The target is a GntR family transcriptional regulator from Bacillaceae, possibly just one domain of it.

Target sequence: MEIDMQPLEEKAFEFLKEQLIHGEYLPGTLLSENEIANSLNMSRTPVRAAISRLEREGFLETVKNRGILVRDISYKEFLEINQVIYSFQYYLFHLQKPEKLDIDVKGLEYHLSEQQKCTENNDYLGYAKHSALFLRTMISGTNNQEMLKIIDGFFDRIIRFAIVNYIRTPHHSHYSANETNQKLLEALTNEDYDQIKAYLHIYFEKIKKRFS

Starting minibinder sequence: MSEEDEQKILRFMSRIYRFLYRLYRFAKSKGDDKLAKKIQDIIYEFVYYQVKFVDRFLKKIRSV

Modelled complex:
């Protein structure tokens, strides 16, 4: 078992990232290194290192002489992420032969069931996480590790976008992935690939229309 | 009001939001949907004014 030589920095990074993803720090919040260090019972050095990592990941921005800004979610960035996702889905269902698909249907069923349970319990964070895992499970059918690395790199930003949007728009409908994913799973089970392509295209167009 | 005072207000508003959001999540974890919904309504009203304050502050410091 290898020893991690920077456990405090890693603890601070994971804590702050979780706070950002879960919506504890809204976009536009101005953070203080001292306040973060005090809340974690740490010195400023590991906290500053963790903040630098989060800046490189696009969650935070140092504002000269004012502190550390929690970056706003970007609708443009979200649309660009969804373009990449749709391109991978397009590859999976338009360009691969059906007999080469290696889609984990049981995994899709599991994540859909869990997101539906989260909806019943008004657990939006759990809903968003399982909806994202449903997507990841679908893309894993490509057996393409580079695509999975890219999807995994979007995961935290997709979840954060969902949570912040949920908090900011309480009067909108927010559980629409239940219906979409149910329809995708049914079509996949029936091997109705034309229906899958149609649902994916319609969903992408809805995202474009809503967030453009 | 000084820029320093505005920064303090922003930090205080952020603390209030975090307590409200944590209370919301706690109520949800215990199945108290009525309390969670009331807290969610409070959060929505608070966030509306917080966002306006943040936007005004950022325009001020970035316009220089």
């Amino acid at each position: 078992m290898e020893i991690d030589m920077q456990p405090l920095e890693e603890k601070a990074f994971e804590f702050l990232k979780e706070q950002l993803i879960h919506g504890e720090y809204l976009p536009g919040t101005l953070l203080s290194e001292n306040e973060i260090a005090n809340s974690l019972n740490m010195s400023r050095t590991p906290v500053r290192a963790a903040i630098s990592r989060l800046e490189r990941e696009g969650f935070l921005e140092t504002v000269k002489n004012r502190g550390i800004l929690v970056r706003d979610i970007s609708y443009k960035e979200f649309l660009e992420i969804n373009q990449v996702i749709y391109s991978f889905q397009y590859y999976l269902f338009h360009l691969q032969k059906p007999e080469k698909l290696d889609i984990d249907v049981k995994g899709l069923e599991y994540h859909l069931s869990e997101q539906q349970k989260c909806t019943e319990n008004n657990d939006y964070l759990g809903y968003a996480k399982h909806s994202a895992l449903f997507l990841r499970t679908m893309i894993s059918g490509t057996n393409n590790q580079e695509m999975l690395k890219i999807i995994d790199g979007f995961f935290d930003r997709i979840i954060r976008f969902a949570i912040v949007n949920y908090i900011r728009t309480p009067h909108h409908s927010h559980y629409s992935a239940n219906e979409t994913n149910q329809k995708l799973l049914e079509a996949l089970t029936n091997e109705d690939y034309d229906q899958i392509k149609a649902y994916l295209h319609i969903y992408f167009e809805k995202i474009k229309k809503r967030f453009s | 009001m000084s820029e320093e005072d505005e920064q303090k207000i922003l930090r205080f508003m952020s603390r209030i939001y975090r307590f409200l959001y944590r209370l919301y999540r706690f109520a949800k974890s215990k199945g108290d949907d009525k309390l969670a919904k009331k807290i969610q309504d409070i959060i929505y009203e608070f966030v509306y004014y917080q966002v306006k304050f943040v936007d005004r502050f950022l325009k001020k410091i970035r316009s220089v």

All structures and binding outcomes described here were computed, and none was measured.

## Round 1: S14K and R62K

The binder mutations S14K and R62K came out behind the starting design in the prediction. In the binder's first helix, S14 had only grazed the target's T29, while R62, in the second helix, had formed a salt bridge with the target's E61. Lysine keeps arginine's charge but offers less reach and fewer hydrogen bonds. The variant could not be placed reliably on the target, so its contacts were unknown, and the starting sequence remained the working design.

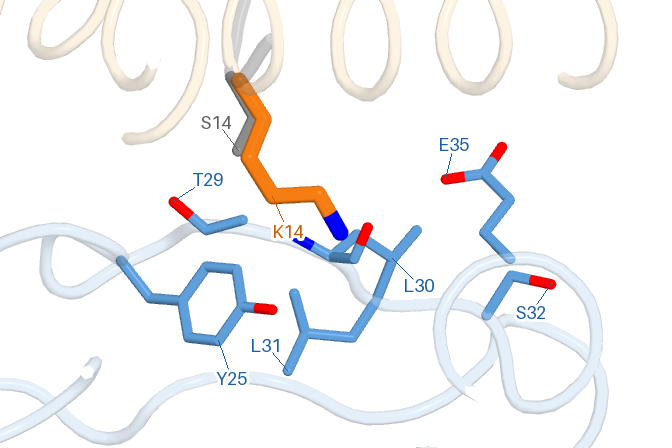
S14K laid onto the earlier pose near target T29, L30 and E35, with the old side chain gray, the new one orange and target residues blue. Throughout, dashed lines are the polar contacts of just the one model drawn; the text follows the consensus of the predictions, so the two can differ.

## Round 2: Y17R and R22N

Y17R with R22N, both in the first helix, was predicted to be harmful and was dropped. The binder's Y17 had hydrogen-bonded to the backbone of target G23 and rested against target L26 and I167, whereas R22 had only brushed target E24. Tyrosine suits such a spot because its ring covers nonpolar side chains while its hydroxyl satisfies a polar group. Arginine would put a charge there, although no trustworthy pose emerged to show the consequences.

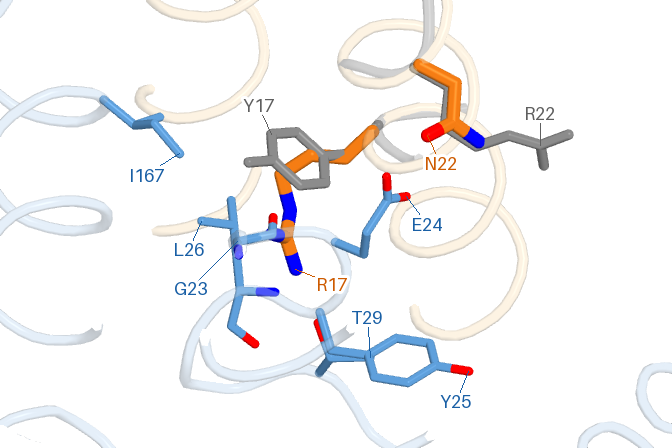
Y17R and R22N laid onto the earlier pose, beside target G23, E24, L26 and I167.

## Round 3: E3D and Y17R

With E3D and Y17R, predicted affinity decreased, and the working design stayed as it was. Near the binder's N-terminus, E3 had made a salt bridge with target R66, which the shorter aspartate might struggle to reach. The variant's placement was again uncertain. Two setbacks sharing Y17R suggested that the tyrosine mattered, though that mutation was never tested alone.

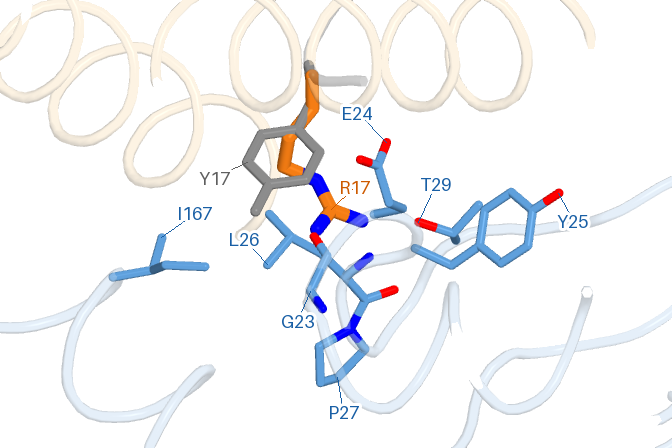
Y17R laid onto the earlier pose, among target G23, L26, P27 and I167.

## Round 4: R18F and R62Y

The variant carrying R18F and R62Y underperformed in silico and was set aside. In the first helix, R18 had lain against target E24 and Y25, while R62 had paired with target E61. The aromatic replacements removed positive charge beside both glutamates, a plausible cost. Without a dependable pose, that explanation remained an inference.

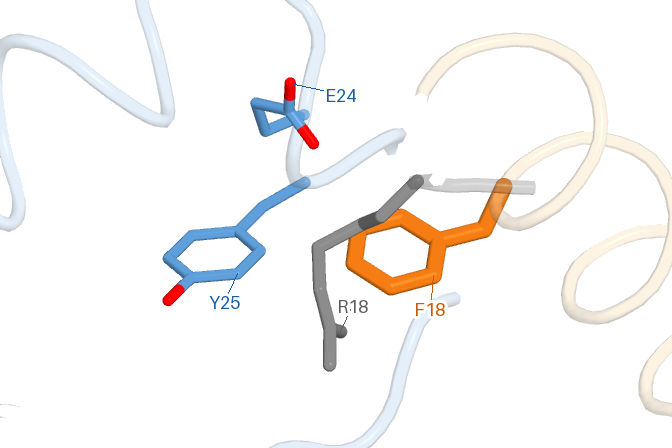
R18F beside target E24 and Y25.

## Round 5: Y44Q and F57L

Y44Q and F57L, both in the second helix, were together predicted to be harmless, but brought no gain and were not kept. The binder's Y44 had leaned on target P170, and F57 had lightly touched target L30 and R66. Both mutations traded a ring for a smaller side chain. Since the variant's position was unresolved, the tie said little about whether those rings were dispensable.

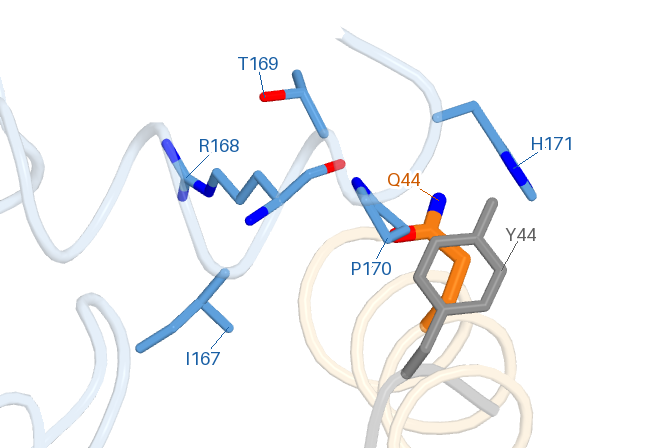
Y44Q near target R168, P170 and H171.

## Round 6: V54S and L58Y

Predicted affinity was about unchanged by V54S and L58Y, so the starting design continued as the working design. One turn apart on the second helix, V54 had covered target G28 and L58 had met target L69, both in strands. Serine made the first site smaller and polar, and tyrosine made the second bulkier. No reliable pose showed how either was accommodated.

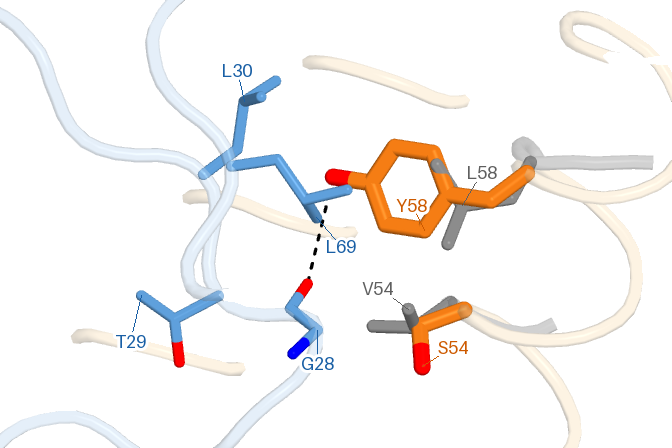
L58Y and V54S facing target G28, L30 and L69.

## Round 7: R25K and V51Q

With R25K and V51Q, the modelled interface improved greatly, and this variant became the working design. In the first helix, R25 had packed against and hydrogen-bonded to target H22 while forming a salt bridge with target E24. K25 kept only the salt bridge. In the second helix, V51 had made no lasting contact, but the longer, polar Q51 hydrogen-bonded to target R168. The binder's S14 also settled against target T29.

The new link to R168 was an attractive explanation, since it put an idle position to use, but the two mutations' contributions could not be separated.

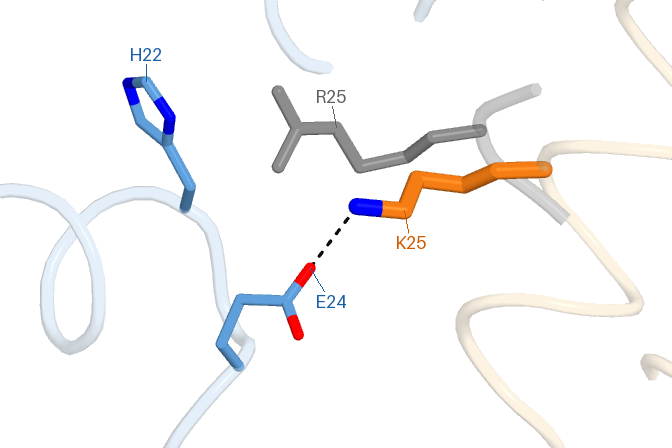
R25K beside target H22 and E24.

## Round 8: D33F and Q51D

D33F and Q51D outperformed the working design in silico, and both were carried forward. At binder position 51, the hydrogen bond to target R168 became a salt bridge. A carboxylate complements arginine in both charge and hydrogen bonding, which may account for the gain. Early in the second helix, D33 had skimmed target N122, and F33 similarly skimmed N121 and N122, so its share was harder to judge.

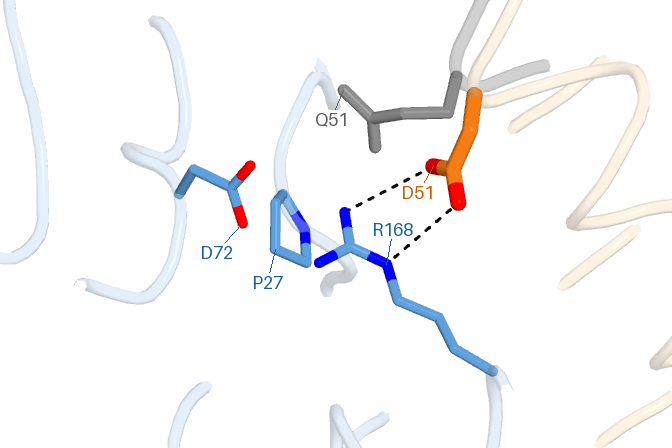
Q51D with target R168, P27 and D72.

## Round 9: K28N and L58I

Predicted affinity increased with K28N and L58I, which both joined the working design. Late in the first helix, K28 had hydrogen-bonded to the backbone of target N122. N28 preserved that bond, packed against N122 and added a hydrogen bond to its side chain. An amide can both donate and accept, making asparagine a natural partner for another asparagine. I58 rested on target L69, as leucine had.

Elsewhere, the binder's Y24 regained a hydrogen bond to target Y166 and F33 packed against target N121, while S14 lost a hydrogen bond to target T29. The closer fit around N122 may have helped, though neither mutation was isolated.

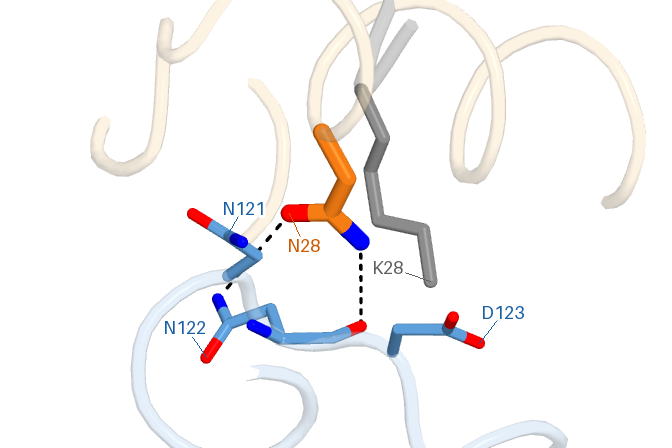
K28N beside target N121, N122 and D123.

## Round 10: R11F and D41E

R11F with D41E came out behind in the prediction and was discarded. In the first helix, R11 had lain on target L30 and hydrogen-bonded to the backbone of target R66. F11 spread across target L30, L31 and S32 but could not supply that bond. In the second helix, D41's faint contact with target H171 vanished with glutamate.

The binder's Q7 picked up a hydrogen bond to the R66 backbone, while E3 stopped packing against R66. Broader coverage by a ring apparently did not repay the losses.

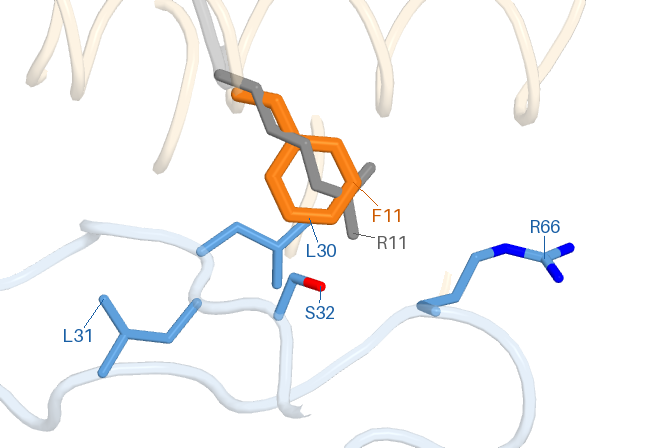
R11F near target L30, L31, S32 and R66.

## Round 11: V47N and I58K

The modelled interface deteriorated sharply with V47N and I58K, and neither was retained. In the second helix, V47 had packed against target L26, whereas N47 only grazed L26 and R168. K58 still lay on target L69, as I58 had. The salt bridges from binder D51 to target R168 and from binder R62 to target E61 both disappeared.

Placing an amide and a charge against leucines probably unsettled this helix. Position 58 had held leucine, tyrosine and isoleucine without a predicted setback, so charge seemed a likelier problem there than size, although V47N could have been responsible instead.

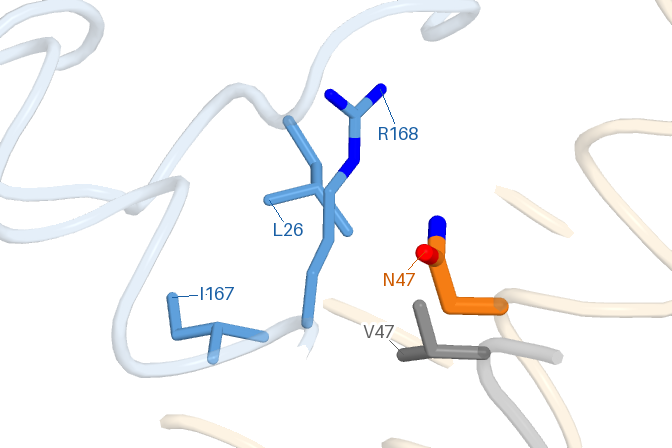
V47N near target L26, I167 and R168.

## Round 12: K37G and V54S

K37G and V54S, both in the second helix, were predicted to be harmful, leaving the working design intact. K37 had been in marginal contact with target H171, and glycine lost this. S54 stayed against target G28, as valine had, and added a hydrogen bond to its backbone.

These contacts did not readily explain the decline. Glycine tends to destabilize helices, and V54S had been part of a tie in round 6, so K37G was a reasonable but unproven suspect.

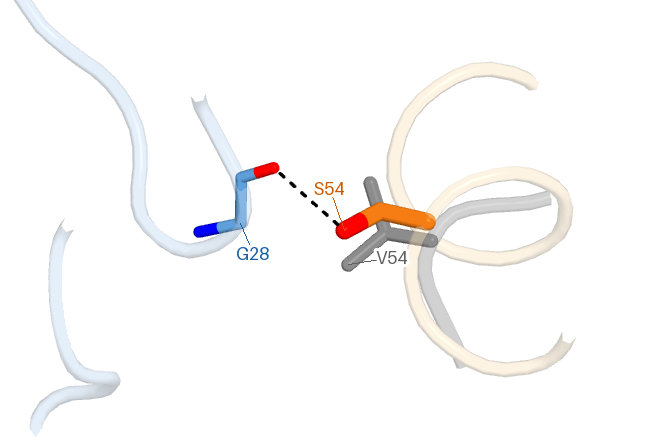
V54S against target G28.

## Round 13: Q7A and V64R

The pair Q7A and V64R finished about level with the working design in the prediction and was not adopted. In the first helix, Q7 had packed against target L30 and R66, while the short A7 scarcely reached L30. The binder's I61 also lost its packing on R66. At the binder's C-terminus, neither V64 nor R64 held a steady contact. The lost packing thus appeared inexpensive, unless the arginine compensated in some unseen way.

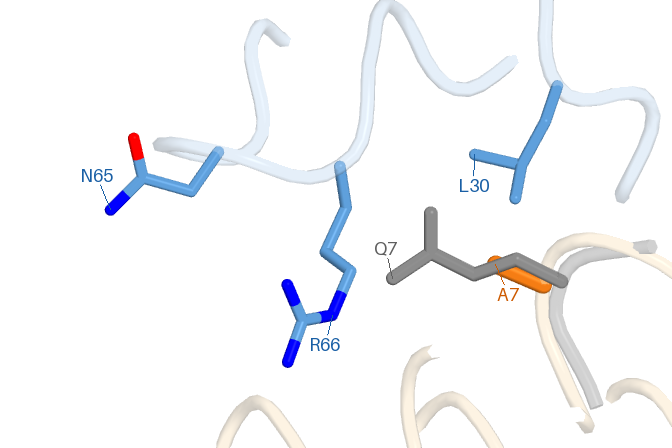
Q7A near target L30, N65 and R66.

## Round 14: R18H and V54H

Predicted affinity decreased steeply with R18H and V54H, and the pair was rejected. The binder's R18 had lain along target E24 and Y25. H18 kept E24 and hydrogen-bonded to its backbone, but lost Y25. H54 remained against target G28. Elsewhere, binder R11 gained a salt bridge with target E35, and L10 lost its packing on target L30.

Histidine may have been too bulky opposite G28, where valine and serine both sat. Alternatively, as round 4 had hinted, position 18 may have needed arginine's length and charge. The new polar bonds did not prevent the predicted loss.

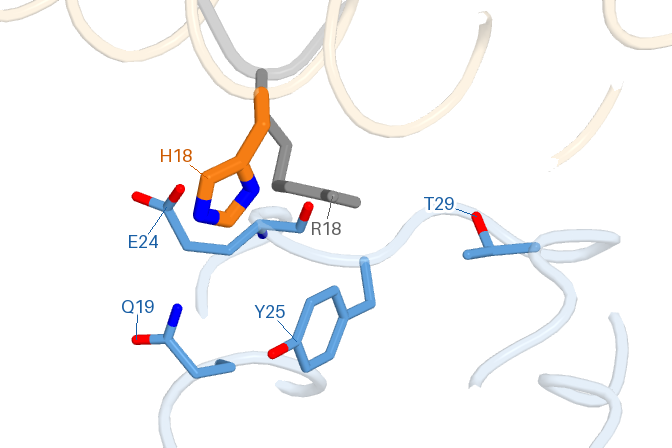
R18H among target Q19, E24, Y25 and T29.

## Round 15: R11F and V64R

Combining R11F with V64R gave a variant that underperformed in silico, so the working design stood. This time F11 made no stable contact, giving up both R11's packing on target L30 and its hydrogen bond to the R66 backbone. The binder's E3 again lost its packing on R66, and position 64 still had no steady partner. Since V64R had been part of a tie and R11F had now featured in two setbacks, the loss of R11 was the likelier cause.

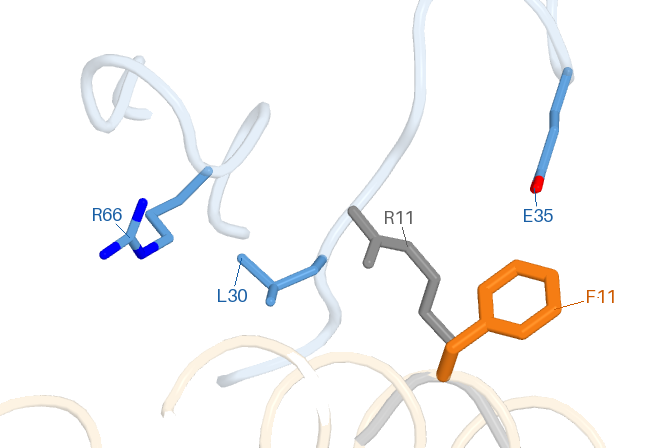
R11F near target L30, E35 and R66.

## The resulting design

The best design overall came from round 9 and differed from the start by R25K, K28N, D33F, V51D and L58I. It came out far ahead of the starting design in the prediction, with a confidently modelled interface.

Final sequence: MSEEDEQKILRFMSRIYRFLYRLYKFANSKGDFKLAKKIQDIIYEFVYYQDKFVDRFIKKIRSV

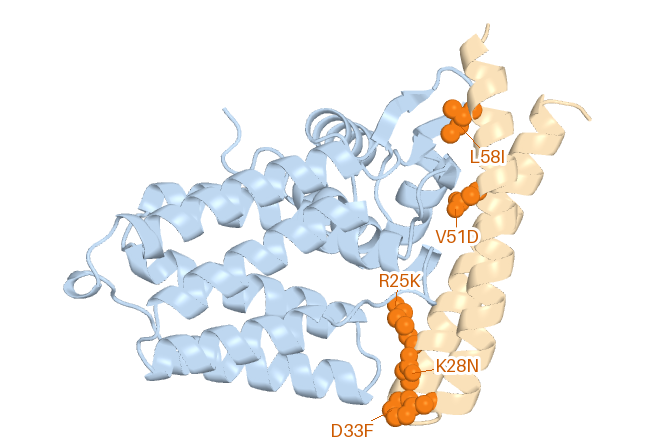
The whole final complex, with the target pale blue, the binder pale orange and side chains that differ from the start as orange spheres.

## What this target wants from a binder

The predictions favored polar side chains matched to specific partners, although every mutation was tested in a pair. Binder position 51 did well with a hydrogen-bond acceptor for target R168, best of all aspartate, and position 28 with asparagine facing target N122. Basic residues at binder positions 22 and 25 paired with target E24, R62 with target E61, and E3 with target R66. The arginines at binder positions 11 and 18 appeared worth keeping for their reach along the target's surface.

The favored packing came from binder Y17 and Y21 against target I167, each also bonding to nearby backbone, and from compact nonpolar residues on the second helix: V47 on target L26, V54 on G28 and I58 on L69. Binder Y24 and Q40 hydrogen-bonded to target Y166, while F33 covered target N121 and N122, and Y44 covered P170.

The predictions argued against replacing binder Y17 with arginine, putting rings at positions 11 or 18, and introducing polar or charged groups together at 47 and 58. More tentatively, they disfavored bulk at 54, glycine within the second helix and giving up R62.